# Fitting a nanobody to a Desulfobotulus ATP-binding protein

How do you cover an oily surface that has charges scattered through it? This site on an ATP-binding protein from Desulfobotulus mixes leucine, isoleucine and phenylalanine with glutamate and lysine, across helices and a neighbouring loop. A binder has to shield the nonpolar groups without stranding the charged ones away from water.

The structures here are computed, and every change in binding is a model's judgement of the interface, not a measurement.

The target, possibly one domain of a larger protein: MKKIRVEAVLDKLETVLVFTGEEAEAAGLDPGKCIKLALVLEEAFVNICSYAYPEGSGITEIFCYTDESFFMVEIHDEGEAFNILSLPDPDTSLGIDEREIGGLGIHFIRKFTDKVTYRREENRNILSMHFGIH

The starting nanobody: QVQLVESGGGLVQPRGSLRLSCAASGFTSSIYAASWYRQAPGKEREMVSTIYLLRGIPNYSDSVKGRFTISRDNAKNTVYLHMNSLKPEDTAVYYCNAFTIDGNPWGQGTQVTVSS

Co-folded model of the target and the binder:
């Protein structure tokens, strides 16, 4: 298990993507799935920045786990209770350059992960995402 | 549904520069990322750079960091690879690859040759 702690601000998005991408590559996730991971993490992290800390900012922790079958990422924040999987899908009839910030919509998180779940524990929002290694 | 055409390859002297273009047509609104790969003779195809099109966030292999820049022009549906400080080991066929909801099409490739 490896983790990184960053402020929930957009300036840290590239740092998150580099960390998780390096861990996924080391775990043997194929290049196509590494791209899916990056897209999913961008969407999830941007939503956390938008919704978890309405009065300011806070800390996020991103954990990477690997077993024989899955590369797994968990994003934890200590913000207000908020299930990002309950957000409505954005209007996808617009082109990607016409979409609001967040872009792909939450349904793409479900589409590009093998499994995604949300839970609230000990004043933390926890988004858990699984990517099959094979 | 998506077609890719690379251009801009050629012969260049060491420490020279080139700009590769990857123009997309068809259902281009389905493209969420684009990558440049390269394949040198006798070697496996390797990733060079990726751009995640939501926010234009780039990623680079260690061998090209600081020398190559990936960018995009959404109005032209085109992704660029700006190659500077070129070395003989950058000699390869460069391929564009798009990540879409319907698949990951490849272009035909463009040859870059850096004279030794």
């Amino acid at each position: 298990m490896k983790k990184i702690r960053v402020e929930a601000v957009l300036d840290k998005l590239e740092t998150v993507l580099v960390f998780t991408g390096e861990e996924a590559e080391a775990a043997g996730l194929d290049p196509g799935k590494c791209i899916k991971l990056a897209l999913v993490l961008e969407e999830a992290f941007v939503n956390i920045c938008s919704y978890a800390y309405p009065e300011g900012s806070g800390i996020t922790e991103i954990f990477c786990y690997t077993d024989e079958s899955f590369f797994m990422v968990e994003i934890h924040d200590e913000g207000e209770a908020f299930n990002i999987l309950s957000l409505p899908d954005p209007d996808t009839s617009l082109g990607i350059d016409e979409r609001e910030i967040g872009g792909l919509g939450i349904h793409f998180i479900r589409k590009f992960t093998d499994k995604v779940t949300y839970r609230r524990e000990e004043n933390r929002n926890i988004l858990s995402m699984h990517f099959g290694i094979h | 549904q998506v077609q890719l055409v690379e251009s801009g390859g050629g012969l260049v002297q060491p420490r020279g520069s080139l700009r590769l273009s990857c123009a997309a047509s068809g259902f281009t609104s389905s493209i969420y990322a684009a990558s440049w790969y390269r394949q040198a003779p006798g070697k496996e195809r390797e990733m060079v750079s990726t751009i995640y099109l939501l926010r234009g966030i780039p990623n680079y292999s260690d061998s090209v960091k600081g020398r190559f820049t990936i960018s995009r022009d959404n109005a032209k549906n085109t992704v660029y690879l700006h190659m500077n400080s070129l070395k003989p080991e950058d000699t390869a066929v460069y391929y564009c690859n798009a990540f879409t909801i319907d698949g990951n099409p490849w272009g035909q490739g463009t040859q870059v040759t850096v004279s030794s």

Numbering runs sequentially along each chain, without an antibody scheme. The binder initially uses all three of its binding loops: Tyr32 in CDR1; Tyr52, Leu54, Arg55 and Ile57 in CDR2; and Phe99 in CDR3. Each candidate is built from, and compared with, the current lead, beginning with this design.

## Candidate 1

With p.Tyr52Arg and p.Arg55Leu in CDR2, the modelled interface deteriorates sharply. The model cannot place the binder reliably, so there are no new contacts to interpret. In the current lead, Tyr52 covers the target's Ile35 and Ala38, while Arg55 forms a salt bridge with its Glu42. Either loss could matter.

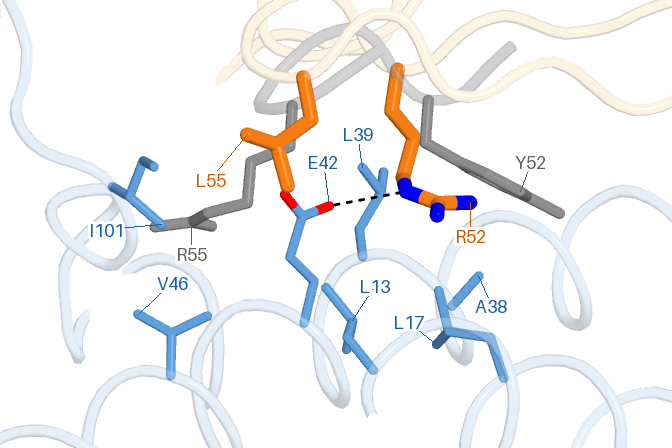
Substitutions p.Tyr52Arg and p.Arg55Leu, with old side chains gray, new ones orange and target residues, including Ala38 and Glu42, blue. Dashes in these pictures mark polar contacts in a single prediction; some don't hold up in repeat predictions, and the text doesn't count them.

## Candidate 2

Combining p.Tyr32Arg in CDR1 with p.Arg55Tyr in CDR2 makes the modelled interaction stronger, and this becomes the current lead. The binder shifts position. Arg32 keeps the target's Leu39 and Phe108 but lets go of Ile96. Tyr55 gives up the salt bridge and the target's Ile101, stays against Glu42 and Val46, and reaches Leu10 and Leu13. A broad ring plausibly suits these leucines, though the two substitutions cannot be separated here.

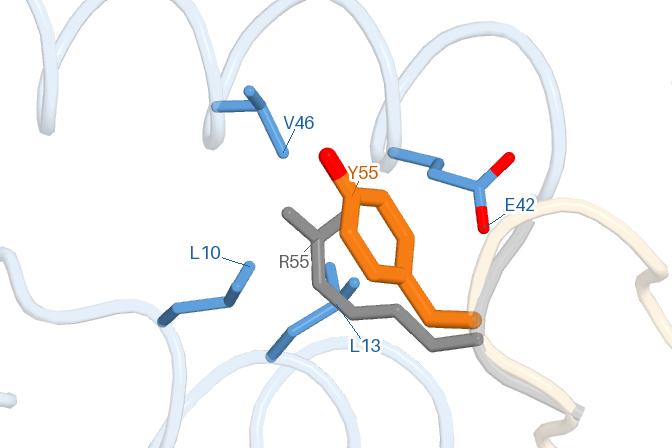
Substitution p.Arg55Tyr beside target Leu10, Leu13, Glu42 and Val46, with the old binder laid onto the new pose.

## Candidate 3

The CDR3 pair p.Ile101Glu and p.Asp102Tyr outperforms in silico and is carried forward. The binder's Ile101 touched target His107 and Phe108; Glu101 touches Phe108 and Lys111, a plausible neighbour for an acid. Yet Asp102's salt bridges to the target's Arg99 and Lys111 disappear, and Tyr102 finds no lasting partner. The contacts do not readily explain the gain.

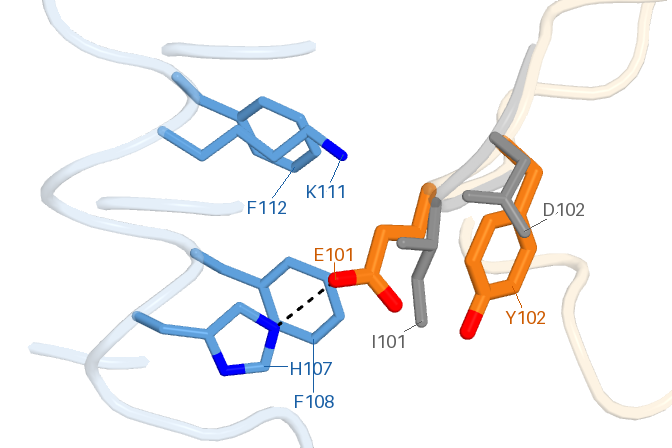
Substitutions p.Ile101Glu and p.Asp102Tyr near target Phe108 and Lys111, with the old binder laid onto the new pose.

## Candidate 4

Introducing p.Ala33Arg in CDR1 and p.Glu101Ala in CDR3 gives a far poorer predicted binder, with no trustworthy docking arrangement. The binder's Ala33 just grazes target Ile35, where a long, charged arginine may not fit. Alanine at 101 would also struggle to reach the target's Phe108 and Lys111.

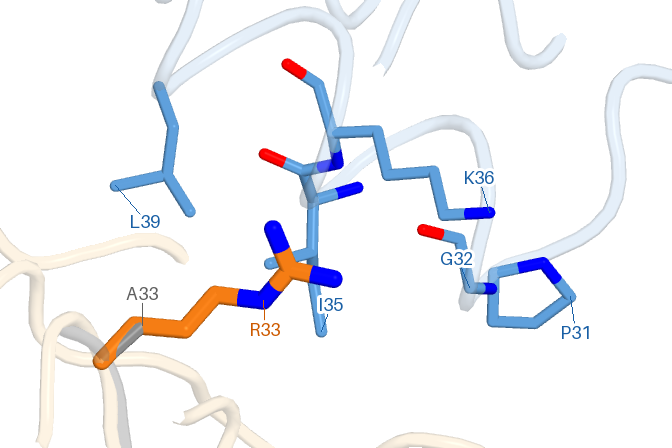
Substitution p.Ala33Arg near target Ile35 and Leu39, with the variant laid onto the earlier design's pose.

## Candidate 5

When p.Tyr52Phe and p.Tyr55Phe remove the hydroxyls from both CDR2 tyrosines, the modelled interface deteriorates. Phe52 preserves the contacts with target Ile35, Ala38 and Leu39. Phe55 trades the target's Leu10 for its Ile101, and the binder's Phe99 loses target Phe112. At least one hydroxyl may help seat the loop, although neither made an identified hydrogen bond to the target.

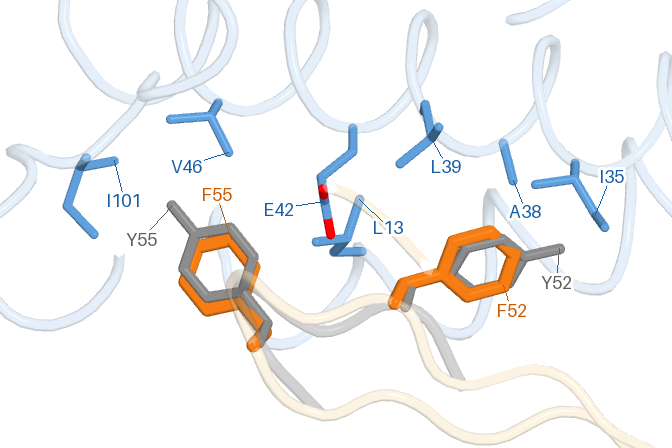
Substitutions p.Tyr52Phe and p.Tyr55Phe with target Leu13, Ile35, Leu39 and Glu42.

## Candidate 6

On its own, p.Leu54Arg in CDR2 yields what is expected to be a stronger binder, and it takes over as the current lead. Leu54 only brushed the target's Glu42, Ile96 and Gly103. Arg54 hydrogen-bonds to the backbone of target Ile101 and rests against Gly102. Arginine's reach and hydrogen-bond donors probably suit this loop's backbone, to which leucine can offer no polar partner.

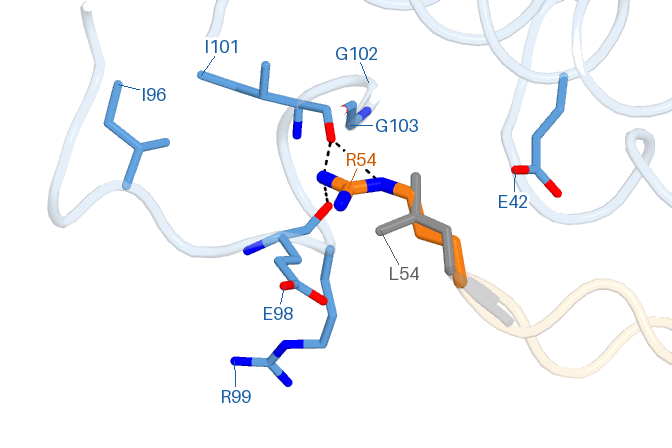
Substitution p.Leu54Arg beside target Glu42, Ile101 and Gly102.

## Candidate 7

The candidate carrying p.Tyr52Ile and p.Tyr55Asp in CDR2 underperforms in silico by a wide margin. Ile52 retains target Ala38 and Leu39 but misses Ile35. Asp55 keeps Leu13, loses Leu10 and Val46, and brings its negative charge close to the target's Glu42. Reduced nonpolar coverage and charge repulsion probably both contribute.

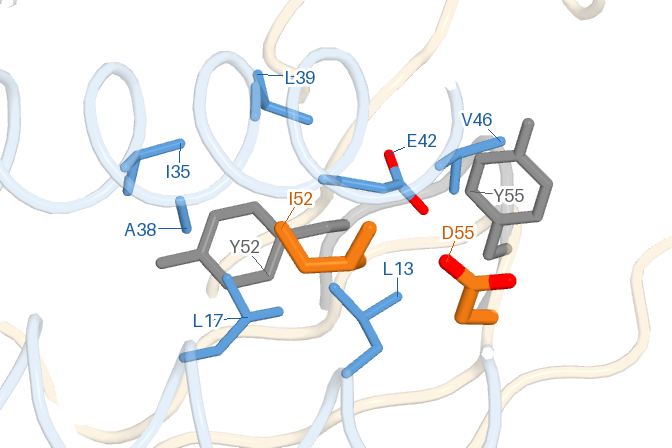
Substitutions p.Tyr52Ile and p.Tyr55Asp with target Leu13, Ile35, Glu42 and Val46.

## Candidate 8

With p.Tyr52Arg and p.Arg54Ser in CDR2, the modelled interaction gets much weaker. Arg52 forms salt bridges with target Glu14 and Glu42 and still meets Leu39, but abandons Ile35 and Ala38. Ser54 loses the backbone hydrogen bond and merely skims Glu42. The binder's Tyr55 and Ile57 also shed contacts. New charge pairs apparently cannot compensate for these combined losses.

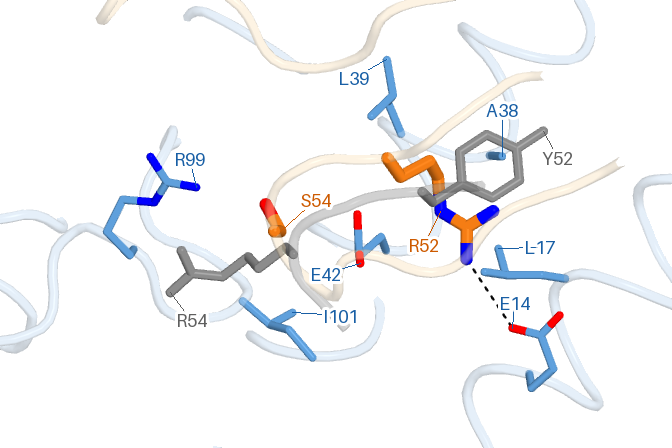
Substitutions p.Tyr52Arg and p.Arg54Ser with target Glu14, Leu39, Glu42 and Ile101.

## Candidate 9

Pairing p.Tyr52Glu in CDR2 with p.Phe99Leu in CDR3 produces a much poorer predicted binder, whose placement is unresolved. In the current lead both rings lie against target Ile35 and Leu39, and Phe99 also reaches Lys36 and Phe112. Glutamate at 52 could be unwelcome near the target's Glu14 and Glu42, but the leucine's share of the loss is unknown.

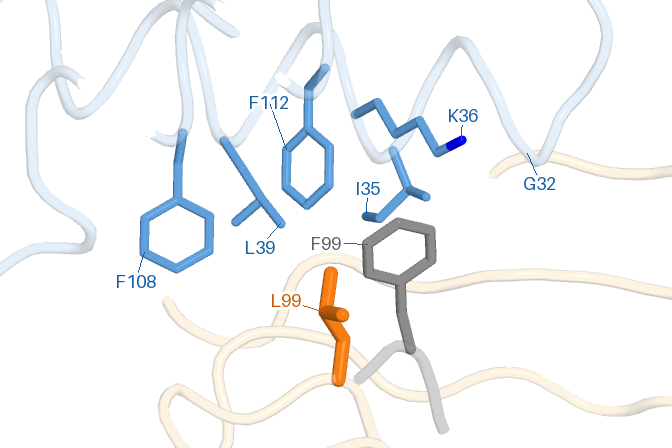
Substitution p.Phe99Leu near target Ile35, Lys36, Leu39 and Phe112.

## Candidate 10

After p.Arg32Lys in CDR1 and p.Phe99Pro in CDR3, the modelled interface deteriorates severely. Lys32 keeps the positive charge and target Leu39, exchanging Leu104 for Phe108. Pro99 makes only glancing contact with target Ile35, leaving Lys36, Leu39 and Phe112. Proline's short reach and constrained backbone make it the likelier cause.

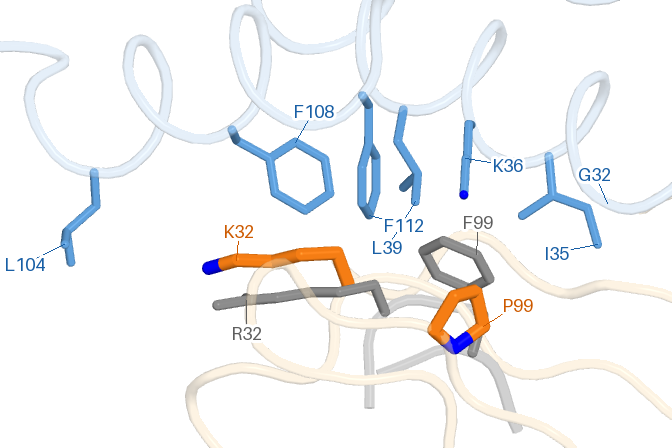
Substitutions p.Arg32Lys and p.Phe99Pro with target Ile35, Leu39, Leu104 and Phe112.

## Candidate 11

The single CDR2 substitution p.Tyr55Asn is expected to give a far weaker binder. Asn55 hydrogen-bonds to target Glu42 and still touches Leu13, but no longer reaches Leu10 or Val46. The binder's Ile57 also loses target Leu17. The new hydrogen bond seems a poor exchange for the ring's broad coverage.

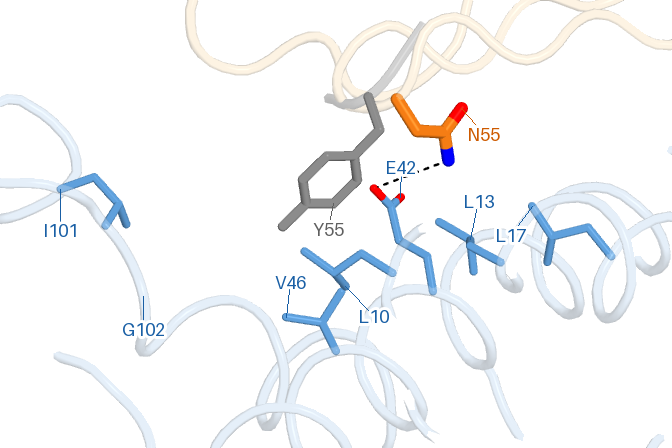
Substitution p.Tyr55Asn with target Leu10, Leu13, Glu42 and Val46.

## Candidate 12

A longer amide at the same position, p.Tyr55Gln, also underperforms heavily in silico. Of tyrosine's target partners, only Leu13 remains. Over in CDR3, Phe99 slips away from target Lys36 and Phe112. Extra length does not replace the ring, which may help position the binder as a whole.

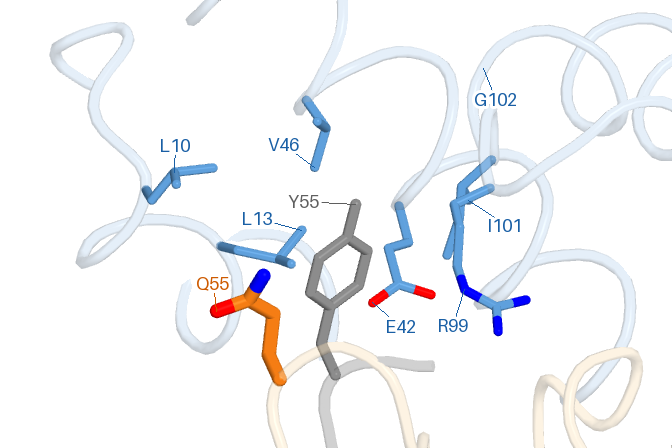
Substitution p.Tyr55Gln beside target Leu10, Leu13, Glu42 and Val46.

## Candidate 13

Together, p.Ser35Val in CDR1 and p.Arg54Thr in CDR2 make the modelled interaction weaker. Val35 meets target Ile35 more fully than serine did, but the binder's Thr50 loses that same partner. Thr54 only grazes the target's Glu42 and Gly103, without the backbone hydrogen bond. That fits a need for length at 54, though valine's effect is not isolated.

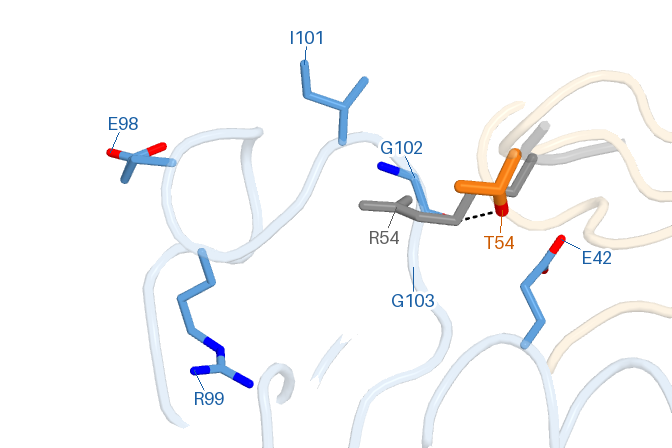
Substitution p.Arg54Thr near target Glu42, Ile101, Gly102 and Gly103.

## Candidate 14

Restoring the original CDR2 through p.Arg54Leu and p.Tyr55Arg gives a markedly poorer predicted binder. Arg55 regains its salt bridge with target Glu42 and touches Val46, but misses Leu10 and Leu13. Leu54 rests on Glu42 and makes no bond to the target loop. Arginine's value appears to depend on where it sits: here it displaces a useful ring.

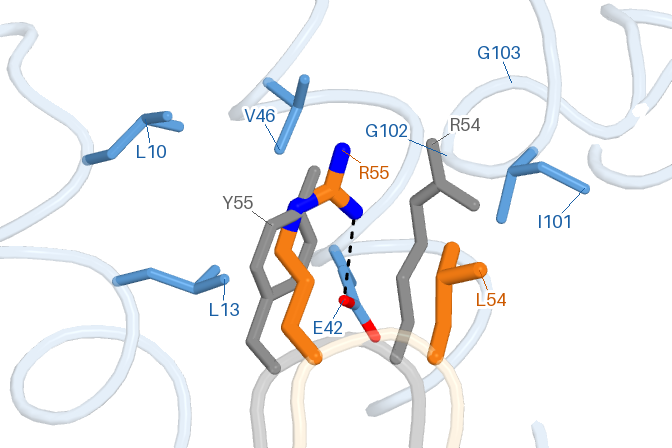
Substitutions p.Arg54Leu and p.Tyr55Arg with target Leu10, Leu13, Glu42 and Ile101.

## Candidate 15

With p.Asn59Pro in CDR2, the candidate underperforms in silico. Neither side chain holds a steady contact with the target, but the surroundings change. The binder's Tyr52 loses target Ile35, Tyr55 loses Leu10 and Ile57 loses Glu14. Gains elsewhere include a salt bridge from binder Arg32 to target Glu43. Proline probably acts indirectly, by reshaping the loop.

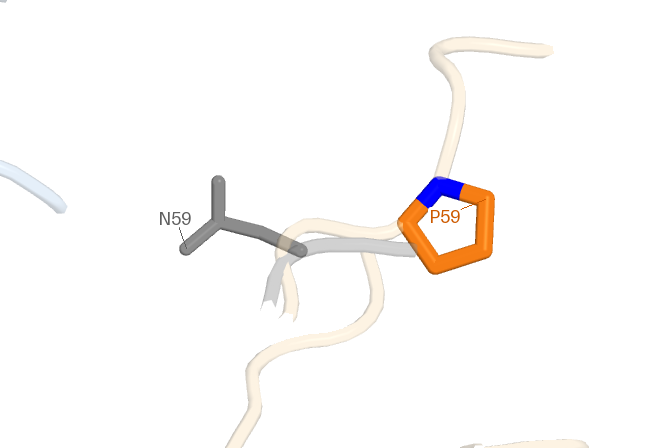
Substitution p.Asn59Pro, with the old binder laid onto the new pose and no target residue close enough to draw.

## Candidate 16

With p.Phe99Glu and p.Tyr102Asp in CDR3, the modelled interface improves, and both are kept. Glu99 retains phenylalanine's target partners: Ile35, Lys36, Leu39 and Phe112. Asp102, the original residue, lightly touches target Lys111, whereas tyrosine had no steady partner. Acids may complement these lysines, while glutamate's methylene groups preserve some packing. Neither forms an identified salt bridge, however, and neither can take sole credit.

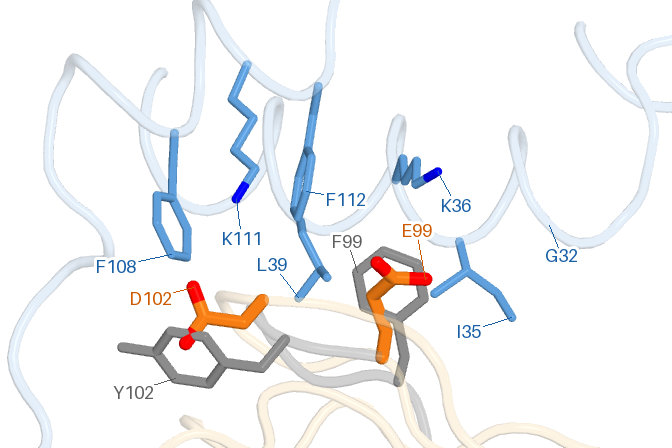
Substitutions p.Phe99Glu and p.Tyr102Asp with target Ile35, Lys36, Lys111 and Phe112.

## The resulting nanobody

Candidate 16 is the best design overall: QVQLVESGGGLVQPRGSLRLSCAASGFTSSIRAASWYRQAPGKEREMVSTIYLRYGIPNYSDSVKGRFTISRDNAKNTVYLHMNSLKPEDTAVYYCNAETEDGNPWGQGTQVTVSS

It differs from the start by p.Tyr32Arg, p.Leu54Arg, p.Arg55Tyr, p.Phe99Glu and p.Ile101Glu. It is expected to be a much stronger binder, and its interface is modelled with confidence.

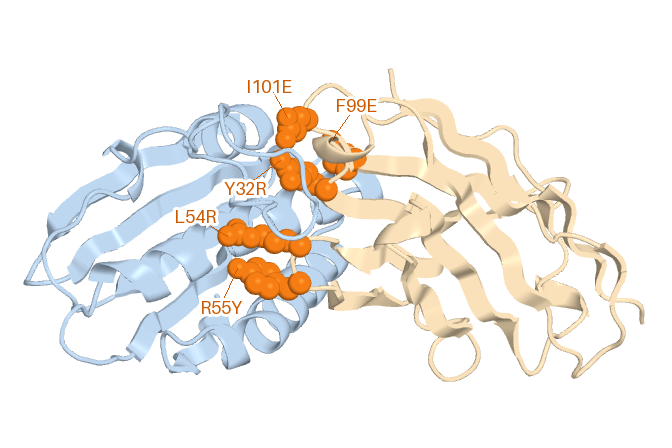
The final complex, with the target pale blue, the binder pale orange and side chains that differ from the start as orange spheres.

## What this target wants

The predictions favor broad packing across the helices, led by CDR2. The best evidence is for tyrosine at binder position 55, spanning target Leu10, Leu13, Glu42 and Val46. Tyr52 covers the target's Ile35, Ala38 and Leu39; every candidate replacing it fared worse, though each carried another substitution. Binder Ile57 extends the coverage to target Leu17.

At binder position 54, they favor a long, positive hydrogen-bond donor. In the final model, Arg54 lies against target Glu42 and Gly102, with a salt bridge to Glu43 in place of its earlier backbone bond.

Support for the other positions comes from paired substitutions. Binder Arg32 and the small Ala33 meet target Leu39. In CDR3, Glu99 reaches from target Ile35 to Phe112, and Glu101 touches Phe108 and makes a backbone hydrogen bond with Lys111, suggesting that long, acidic side chains suit this lysine-bearing side.

The predictions argue against amides or charges at binder position 55, short side chains at 54, and proline at 59 or, less certainly, 99. Above all, they discourage giving up the CDR2 rings' coverage to gain a hydrogen bond or salt bridge.